Substitutions in an antibody Fv designed against a DUF1905 protein

The target is a DUF1905 domain-containing protein from the Terrabacteria group.

Target sequence: MHIVFDGEIIFWRGPAPWYFVTVPEVESREIKAISNVVTYGWGVIPVRVRIGDTEWKTSLFPKDDRYLVPIKADIRKAEQLEEGDEVTVELEIQE

Starting Fv, numbered sequentially along each chain: VH: QVQLQESGPGLVKPSQTLSLTCTVSAYSIDILAYWNWIRQHPGKGLEWIGYILVDGYTYYNPSLKSRVTISRDTSKNQFSLKLSSVTAADTAVYYCAREDIFDDDMSWGQGTTLTVSS VL: DIQMTQSPSSLSASVGDRVTITCRASQNLQFHVAWYQQKPGKVPKPLIYSASNLESGVPSRFSGSGSGTDFTLTISSLQPEDVATYFCHQDFSWEDTFGAGTKLELK

A model of the two together, with the target as the first chain:
């Protein structure tokens, strides 16, 4: 399954502070609907992600009926990304 | 700092199911991470077996998938490996490891030797 | 499944030598390769992440390079404590894969 969306890089000051992009509501519901076989309800979802020329493996985190995409430090360095930047995100979910 | 300790029978007969447990301390298995099993055959390299996530999602090495089950027990802060139908080829040092989702940092257990012998 | 071909399988070198160990992937991994050091009877210790970034506390004589399919671990001046087996590792695909290892010994 492939999902493409635009989003802003945020720095979340939760219990594990990190950089994320929020998956929009519609795309989050589509991801949840396809992945329900793997997890019950809103679970953690392994994905491949692409921003710009860089592709990597991570997991989506559920929060407030959406998914968050964590952006690793080496990805932010490679794509010169900072908090507040608008990015196009491509997700691939293994079924 | 997370600490992981493998435990198991040490010796298993062919065709039986090996069962190993990783006990985690100073860290909760309910915190998001990849909870891995990895093995190393005598005098050889490392072979990744699979992982379990906090919500019970598992993913296994395709070469072992038909024989592997990884499970978790939150009340004991443990996760476990079962490998069915073992042969001498399954003799290895078995490690459990925590892999951080955000920065890929790995914390390894001490390893436990499992021998398959008739 | 991604194949990681590590060479050489073993290597003897003298203190002070420059040591080079290579890892070739069957697919483009971009920069998603790590290097591990394993001393006899010990657990693997991370050295390099993301092809070229030195892990904290690792001596500066270690370096990593490469991208795509060809990756190299270099020890600029071998020390006696560097006797170990070295593994490359990829986590780009859905499953993790390790190289078979390179055993480094002193002459």
């Amino acid at each position: 399954m492939h999902i493409v969306f635009d989003g802003e890089i945020i720095f979340w000051r939760g219990p594990a502070p990190w950089y994320f992009v929020t998956v929009p509501e519609v795309e989050s519901r589509e991801i949840k609907a396809i992945s329900n076989v793997v997890t019950y309800g809103w679970g953690v979802i392994p994905v491949r992600v692409r921003i710009g020329d860089t592709e990597w493996k991570t997991s989506l985190f559920p929060k407030d009926d959406r998914y968050l995409v964590p952006i690793k430090a080496d990805i932010r360095k490679a794509e010169q990304l900072e908090e507040g930047d608008e990015v196009t995100v491509e997700l691939e979910i293994q079924e | 700092q997370v600490q992981l300790q493998e435990s198991g029978p040490g010796l298993v007969k062919p065709s039986q199911t090996l069962s190993l447990t990783c006990t985690v301390s100073a860290y909760s298995i309910d915190i998001l991470a990849y909870w891995n099993w990895i093995r190393q055959h005598p005098g050889k390299g490392l072979e990744w077996i699979g992982y379990i996530l906090v919500d019970g999602y598992t993913y296994y090495n395709p070469s072992l998938k038909s024989r592997v089950t990884i499970s978790r027990d939150t009340s004991k802060n443990q996760f476990s490996l079962k490998l069915s139908s073992v042969t001498a080829a399954d003799t290895a040092v078995y490690y459990c490891a925590r892999e951080d989702i955000f920065d890929d940092d790995m914390s390894w257990g001490q390893g436990t030797t499992l021998t398959v012998s008739s | 499944d991604i194949q990681m071909t590590q060479s050489p399988s073993s290597l003897s070198a003298s203190v002070g030598d420059r040591v080079t160990i290579t890892c070739r992937a069957s697919q483009n991994l971009q920069f998603h390769v790590a290097w591990y050091q394993q001393k006899p009877g010990k657990v693997p210790k991370p050295l390099i992440y993301s092809a070229s970034n030195l892990e904290s506390g690792v001596p500066s004589r270690f370096s990593g390079s490469g991208s795509g399919t060809d990756f190299t671990l270099t020890i600029s001046s071998l020390q006696p404590e560097d006797v170990a087996t070295y593994f490359c590792h990829q986590d780009f695909s859905w499953e993790d894969t390790f190289g078979a290892g390179t055993k480094l010994e002193l002459k």

All structures and effects described here come from computation, and none has been measured in an experiment.

Problem. How does VH Leu53Phe, in CDR-H2, compare with the starting design?

Solution. It is predicted to bind more weakly. Leucine packs against target Val44 and Pro46, whereas phenylalanine finds no lasting contact. Nearby, VH Asp55 trades its hydrogen bond to the target Val44 backbone for one to target Thr39. The rigid ring probably fits this small hydrophobic patch poorly. The starting design remains the running best.

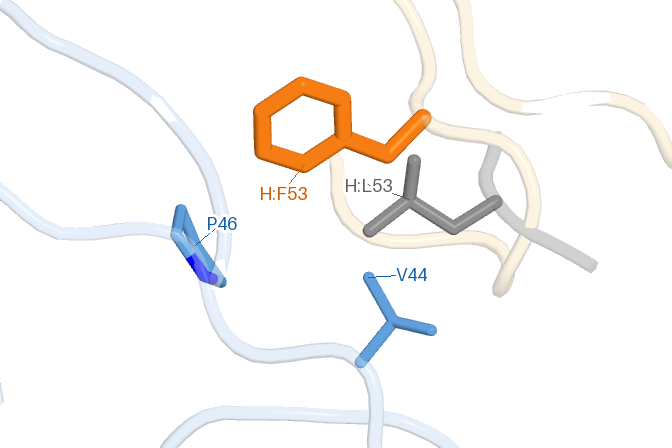
VH Leu53Phe beside target Val44 and Pro46, with the old side chain gray, the new one orange and target residues blue. Each close-up shows one of several predicted models, with close polar atoms joined by dashes; some don't hold up in repeat predictions, and the text doesn't count them.

Problem. What does VL His32Leu do in CDR-L1?

Solution. It is predicted to impair binding severely and is dropped. Histidine hydrogen-bonds to the backbone of target Glu55 and rests against target Trp56. With leucine, the complex cannot be modelled reliably. Leucine has no polar side-chain atoms, so the lost hydrogen bond is a plausible cause.

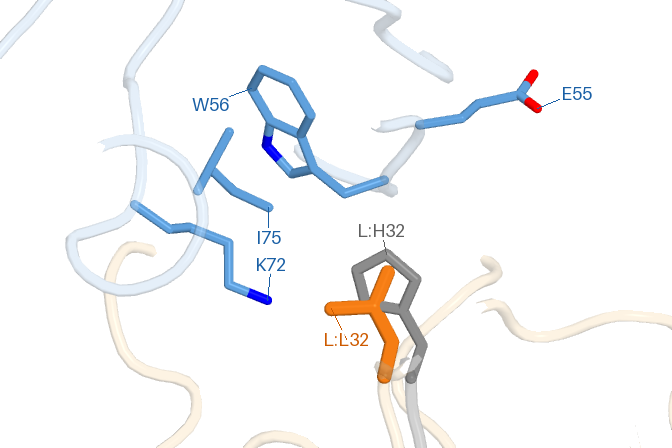
VL His32Leu with target Glu55, Trp56, Lys72 and Ile75.

Problem. What happens when VH Asp55Ser, in CDR-H2, is combined with VL Trp94Phe, in CDR-L3?

Solution. The pair is predicted to bind more tightly and becomes the running best. Serine keeps aspartate's hydrogen bond to the target Val44 backbone and also packs against that residue, without bringing a charge. Phenylalanine retains tryptophan's contacts with target Pro46, Val47 and Arg48, gives up Glu92, Ile93 and Gln94, and gains Lys57. Elsewhere, VL Asn53 forms a hydrogen bond to target Lys77. Either substitution, or both, could account for the gain.

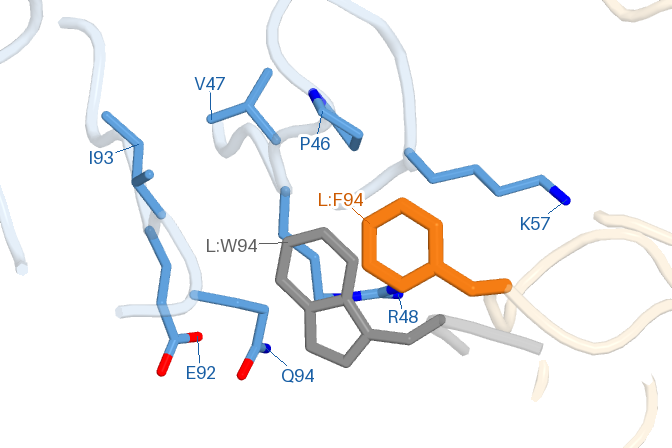
VL Trp94Phe with target Pro46, Val47, Arg48, Lys57 and residues Glu92 to Gln94.

Problem. How does the running best respond to VH Ser28Pro, in CDR-H1?

Solution. The predicted effect is positive, and the proline is carried forward. Neither residue makes a steady contact with the target. However, VH Ile31 now packs against target Val44 and Phe61, and VH Leu53 against target Pro46, while a few other contacts lapse, including the bond to target Lys77. Proline restricts the backbone and may hold the loop in a useful shape.

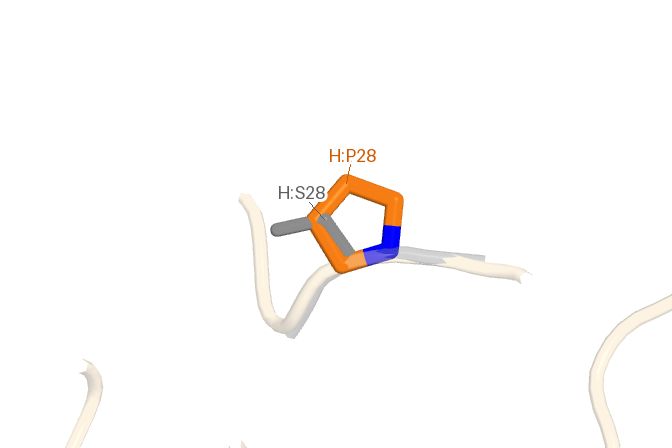
VH Ser28Pro, with no target residue close enough to be drawn.

Problem. What is the effect of VL Phe31Met, in CDR-L1?

Solution. This variant is predicted to bind worse than the running best, so phenylalanine stays. Its ring spans target Thr54 on a strand and Asp74, Ile75 and Ala78 on a helix. Methionine keeps only Thr54. Although hydrophobic, its narrow, flexible chain seems unable to cover the same surface.

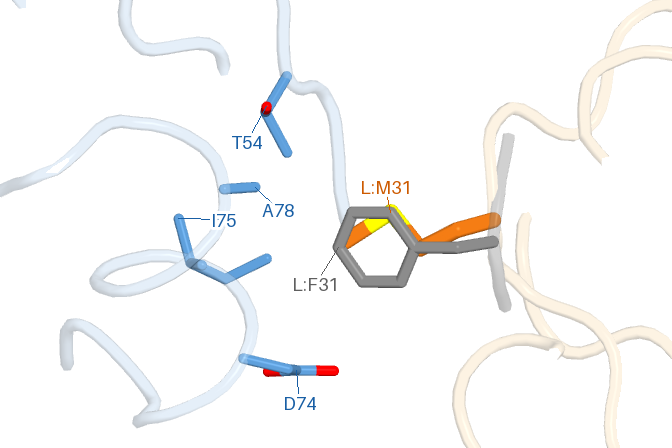
VL Phe31Met with target Thr54, Asp74, Ile75 and Ala78.

Problem. How do VH Leu53Arg, in CDR-H2, and VL Ser50Val, in CDR-L2, fare together?

Solution. The calculation strongly disfavors them, and neither is kept. In the running best, the leucine packs against target Pro46 and the serine hydrogen-bonds to target Asp74. The variant has no dependable binding arrangement to inspect. Arginine would bring a long, charged chain to a hydrophobic spot, and valine lacks serine's hydroxyl, so either could be responsible.

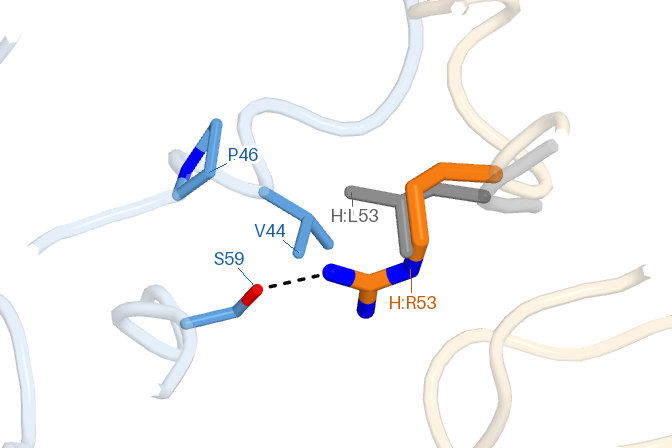
VH Leu53Arg with target Val44, Pro46 and Ser59.

Problem. What follows from VL Phe94Pro, in CDR-L3?

Solution. Binding is predicted to be much weaker, and the variant is set aside. Phenylalanine lies against target Pro46, Val47, Arg48 and Lys57; with proline, the placement of the Fv becomes uncertain. Proline offers far less packing surface and may also distort the loop.

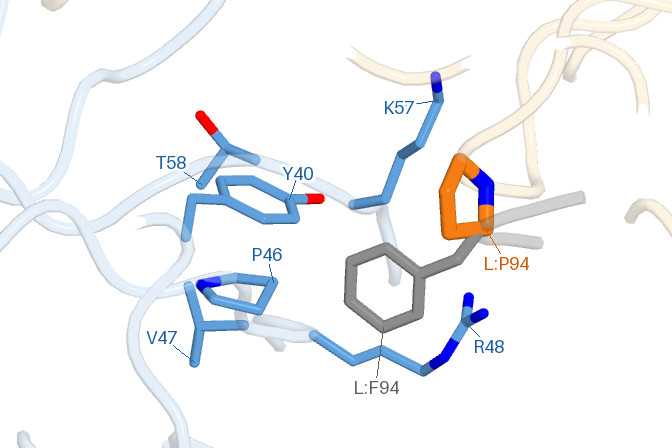
VL Phe94Pro with target Pro46, Val47, Arg48 and Lys57.

Problem. What does VL Asp96Glu change in CDR-L3?

Solution. It is predicted to improve binding greatly and gives the new running best. Both acids form a salt bridge with target Lys57. With glutamate, VH Tyr34 also packs against that lysine and VH Tyr51 hydrogen-bonds to it, while VH Ser55 shows its bond to the target Val44 backbone. The extra methylene may let the salt bridge form with the lysine placed where both chains can reach it.

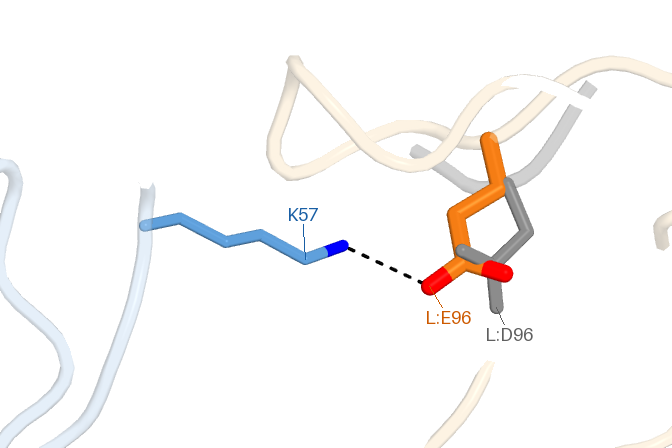
VL Asp96Glu with target Lys57.

Problem. How does VH Gly56Arg, in CDR-H2, compare with the running best?

Solution. Predicted binding is about the same, and the substitution is not adopted. Glycine has no regular target contact, whereas arginine packs against target Tyr40 and hydrogen-bonds to it. VH Leu32 and Phe102 also gain some packing, but VH Tyr57 loses its hold on target Asn36. The gains and losses may cancel.

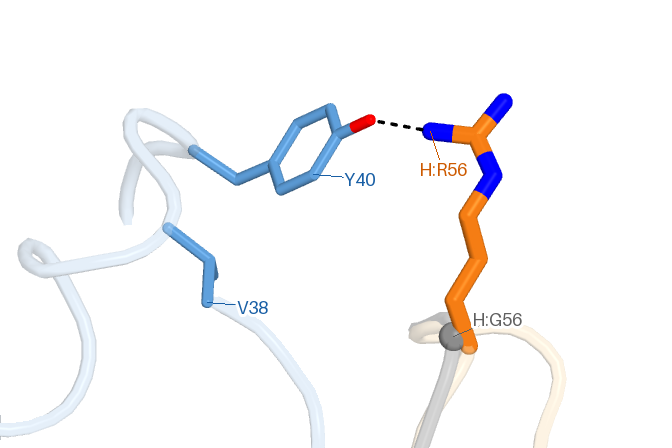
VH Gly56Arg with target Val38 and Tyr40.

Problem. What happens with VH Leu32Pro, in CDR-H1?

Solution. The predicted effect is neutral, so leucine stays. Proline keeps leucine's contact with target Phe61 and adds target Val44, while neighboring VH Ile31 loses both. The same hydrophobic patch remains covered, which probably explains the tie.

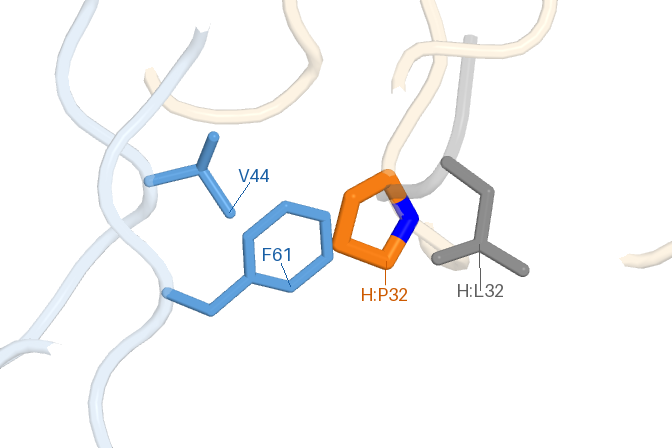
VH Leu32Pro with target Val44 and Phe61.

Problem. How does VH Tyr34Arg, in CDR-H1, affect the design?

Solution. The calculation shows no clear preference, and the running best stands. Arginine packs against target Lys57 as tyrosine does, but puts a positive charge beside it, and VH Tyr57 stops packing against target Asn36. The acidic VL Glu96 may offset the repulsion, though the contacts do not settle why it is tolerated.

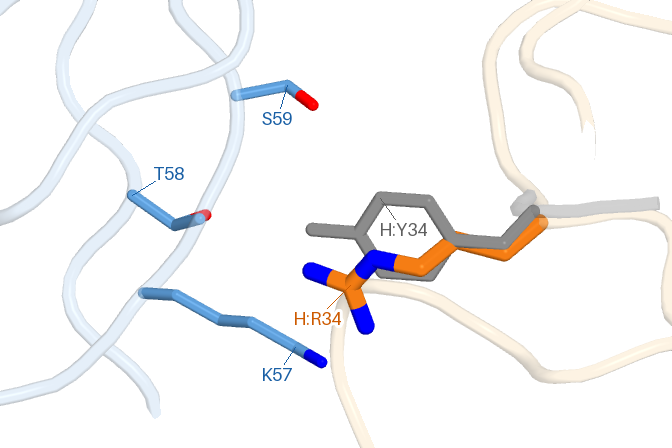
VH Tyr34Arg with target Lys57, Thr58 and Ser59.

Problem. What is the result of VL Phe94Tyr, in CDR-L3?

Solution. It is predicted to bind about as well as the running best and is not carried forward. Both rings pack against target Pro46, Val47, Arg48, Lys57 and Gln94. Tyrosine adds hydrogen bonds to the backbone of target Val47 and Arg48, and its own backbone bonds to target Lys57. New hydrogen bonds often only repay the cost of displacing water, and here the ring seems to be what matters.

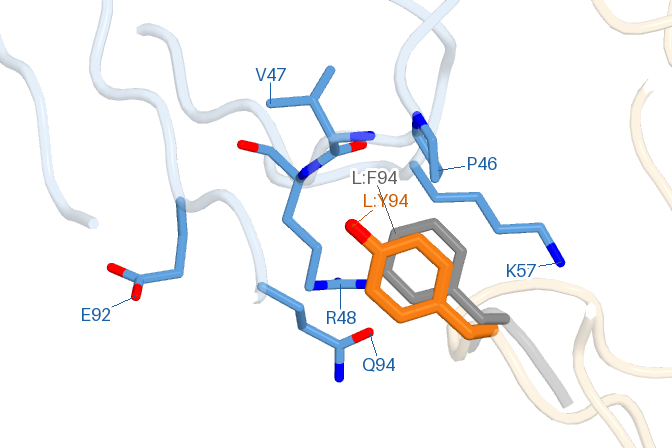
VL Phe94Tyr with target Pro46, Val47, Arg48, Lys57, Glu92 and Gln94.

Problem. What does VH Phe102Thr do in CDR-H3?

Solution. Predicted binding hardly changes, and phenylalanine is retained. The ring packs against target Trp18, Phe61 and Pro70, whereas threonine only grazes target Pro70 and Lys72. VH Ile101 picks up target Ser59. These contacts do not explain why losing so much packing costs so little.

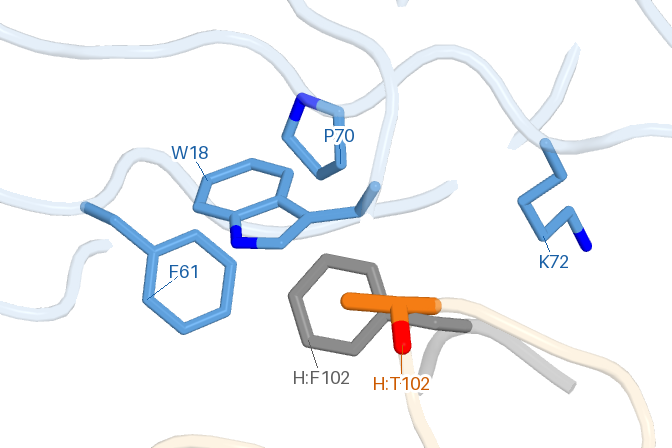
VH Phe102Thr with target Trp18, Phe61, Pro70 and Lys72.

Problem. How does VH Asp103Gly, in CDR-H3, fare?

Solution. It is neither favored nor disfavored by the calculation, leaving the running best in place. Aspartate has no persistent target contact, and glycine just brushes target Lys72. VH Asp104 loses its salt bridge to that lysine, while VH Phe102 leaves target Phe61 to pack against the lysine and bond to it through the backbone. The more flexible loop appears to exchange one arrangement for an equivalent one.

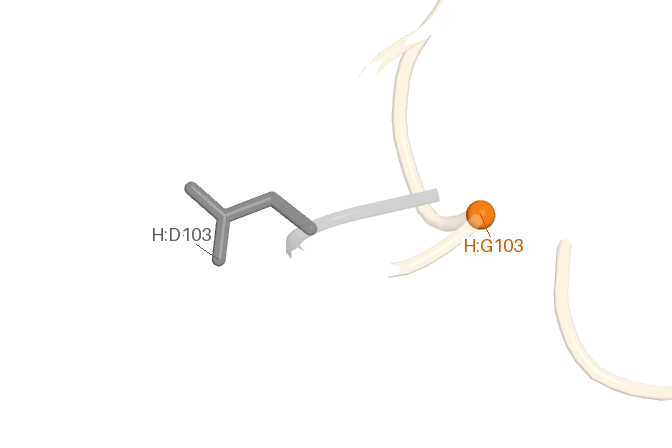
VH Asp103Gly, with the old binder laid onto the new pose and no target residue close enough to be drawn.

Problem. What comes of pairing VH Ser55Met, in CDR-H2, with VL Phe94Ser, in CDR-L3?

Solution. The variant is predicted to bind far worse and is discarded. Methionine packs against target Tyr40, Gly43 and Val44 but gives up the hydrogen bond to the Val44 backbone, and VH Tyr57 loses target Asn36. At VL 94, serine makes only glancing contact with target Arg48 and Lys57, leaving most of the ring's site uncovered. This fits the proline result at that position, but the two substitutions cannot be judged separately.

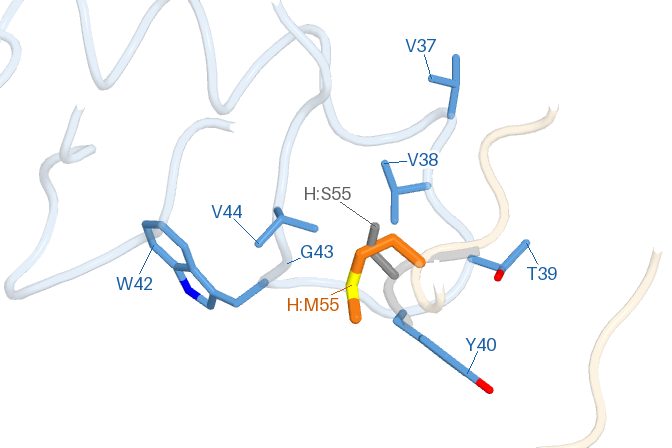
VH Ser55Met with target Tyr40, Gly43, Val44 and their neighbors.

Problem. What is the joint effect of VH Gly56Arg, in CDR-H2, and VL Phe31Pro, in CDR-L1?

Solution. The predicted effect is negative, and neither is kept. This time arginine, like glycine, makes no lasting target contact. Proline loses the ring's packing against target Thr54, Ile75 and Ala78 and only skims Asp74. Adjacent VL Gln30 also loses its hydrogen bonds to the backbone of target Asp53 and Glu55. Since VH Gly56Arg alone is neutral, the proline is the likelier cause.

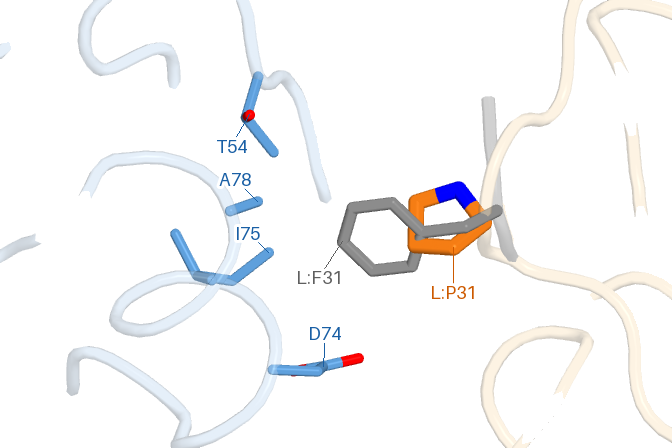
VL Phe31Pro with target Thr54, Asp74, Ile75 and Ala78.

The best design overall carries VH Ser28Pro, VH Asp55Ser, VL Trp94Phe and VL Asp96Glu. It is predicted to bind much more tightly than the starting design, and its interface is modelled with confidence.

Final sequence: VH: QVQLQESGPGLVKPSQTLSLTCTVSAYPIDILAYWNWIRQHPGKGLEWIGYILVSGYTYYNPSLKSRVTISRDTSKNQFSLKLSSVTAADTAVYYCAREDIFDDDMSWGQGTTLTVSS VL: DIQMTQSPSSLSASVGDRVTITCRASQNLQFHVAWYQQKPGKVPKPLIYSASNLESGVPSRFSGSGSGTDFTLTISSLQPEDVATYFCHQDFSFEETFGAGTKLELK

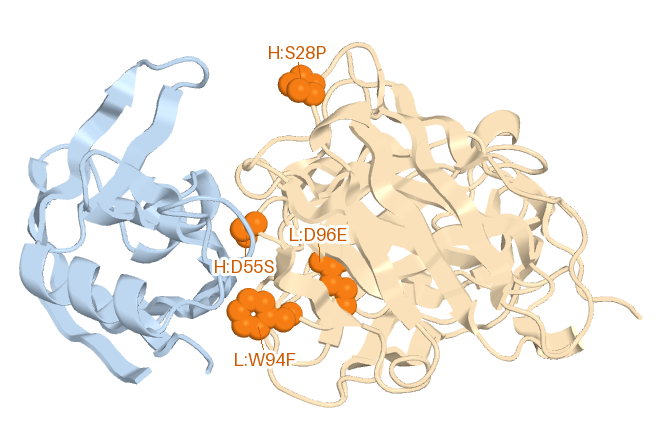
The whole final complex, with the target pale blue, the binder pale orange and the side chains that differ from the start as orange spheres.

Against this target, the predictions favor an interface carried largely by VL. Target Lys57 is best met by glutamate at VL 96, supported by VH Tyr34 and Tyr51. The strand surface at target Pro46 to Arg48 suits an aromatic ring at VL 94, either phenylalanine or tyrosine. Phenylalanine at VL 31 bridges target Thr54 and the helix around Ile75, and histidine at VL 32 supplies a hydrogen bond to the target Glu55 backbone.

On VH, the predictions favor proline at 28 and leucine over phenylalanine at 53. Serine at VH 55 and at VL 50 provides a small polar partner for the target Val44 backbone and target Asp74 respectively, though both are tested only in paired substitutions. VH 32, 34, 56, 102 and 103 each accept the one alternative tried, with no predicted gain. The changes to avoid are those that remove the ring at VL 31 or VL 94, take away the polar side chain at VL 32, or add bulk at VH 53.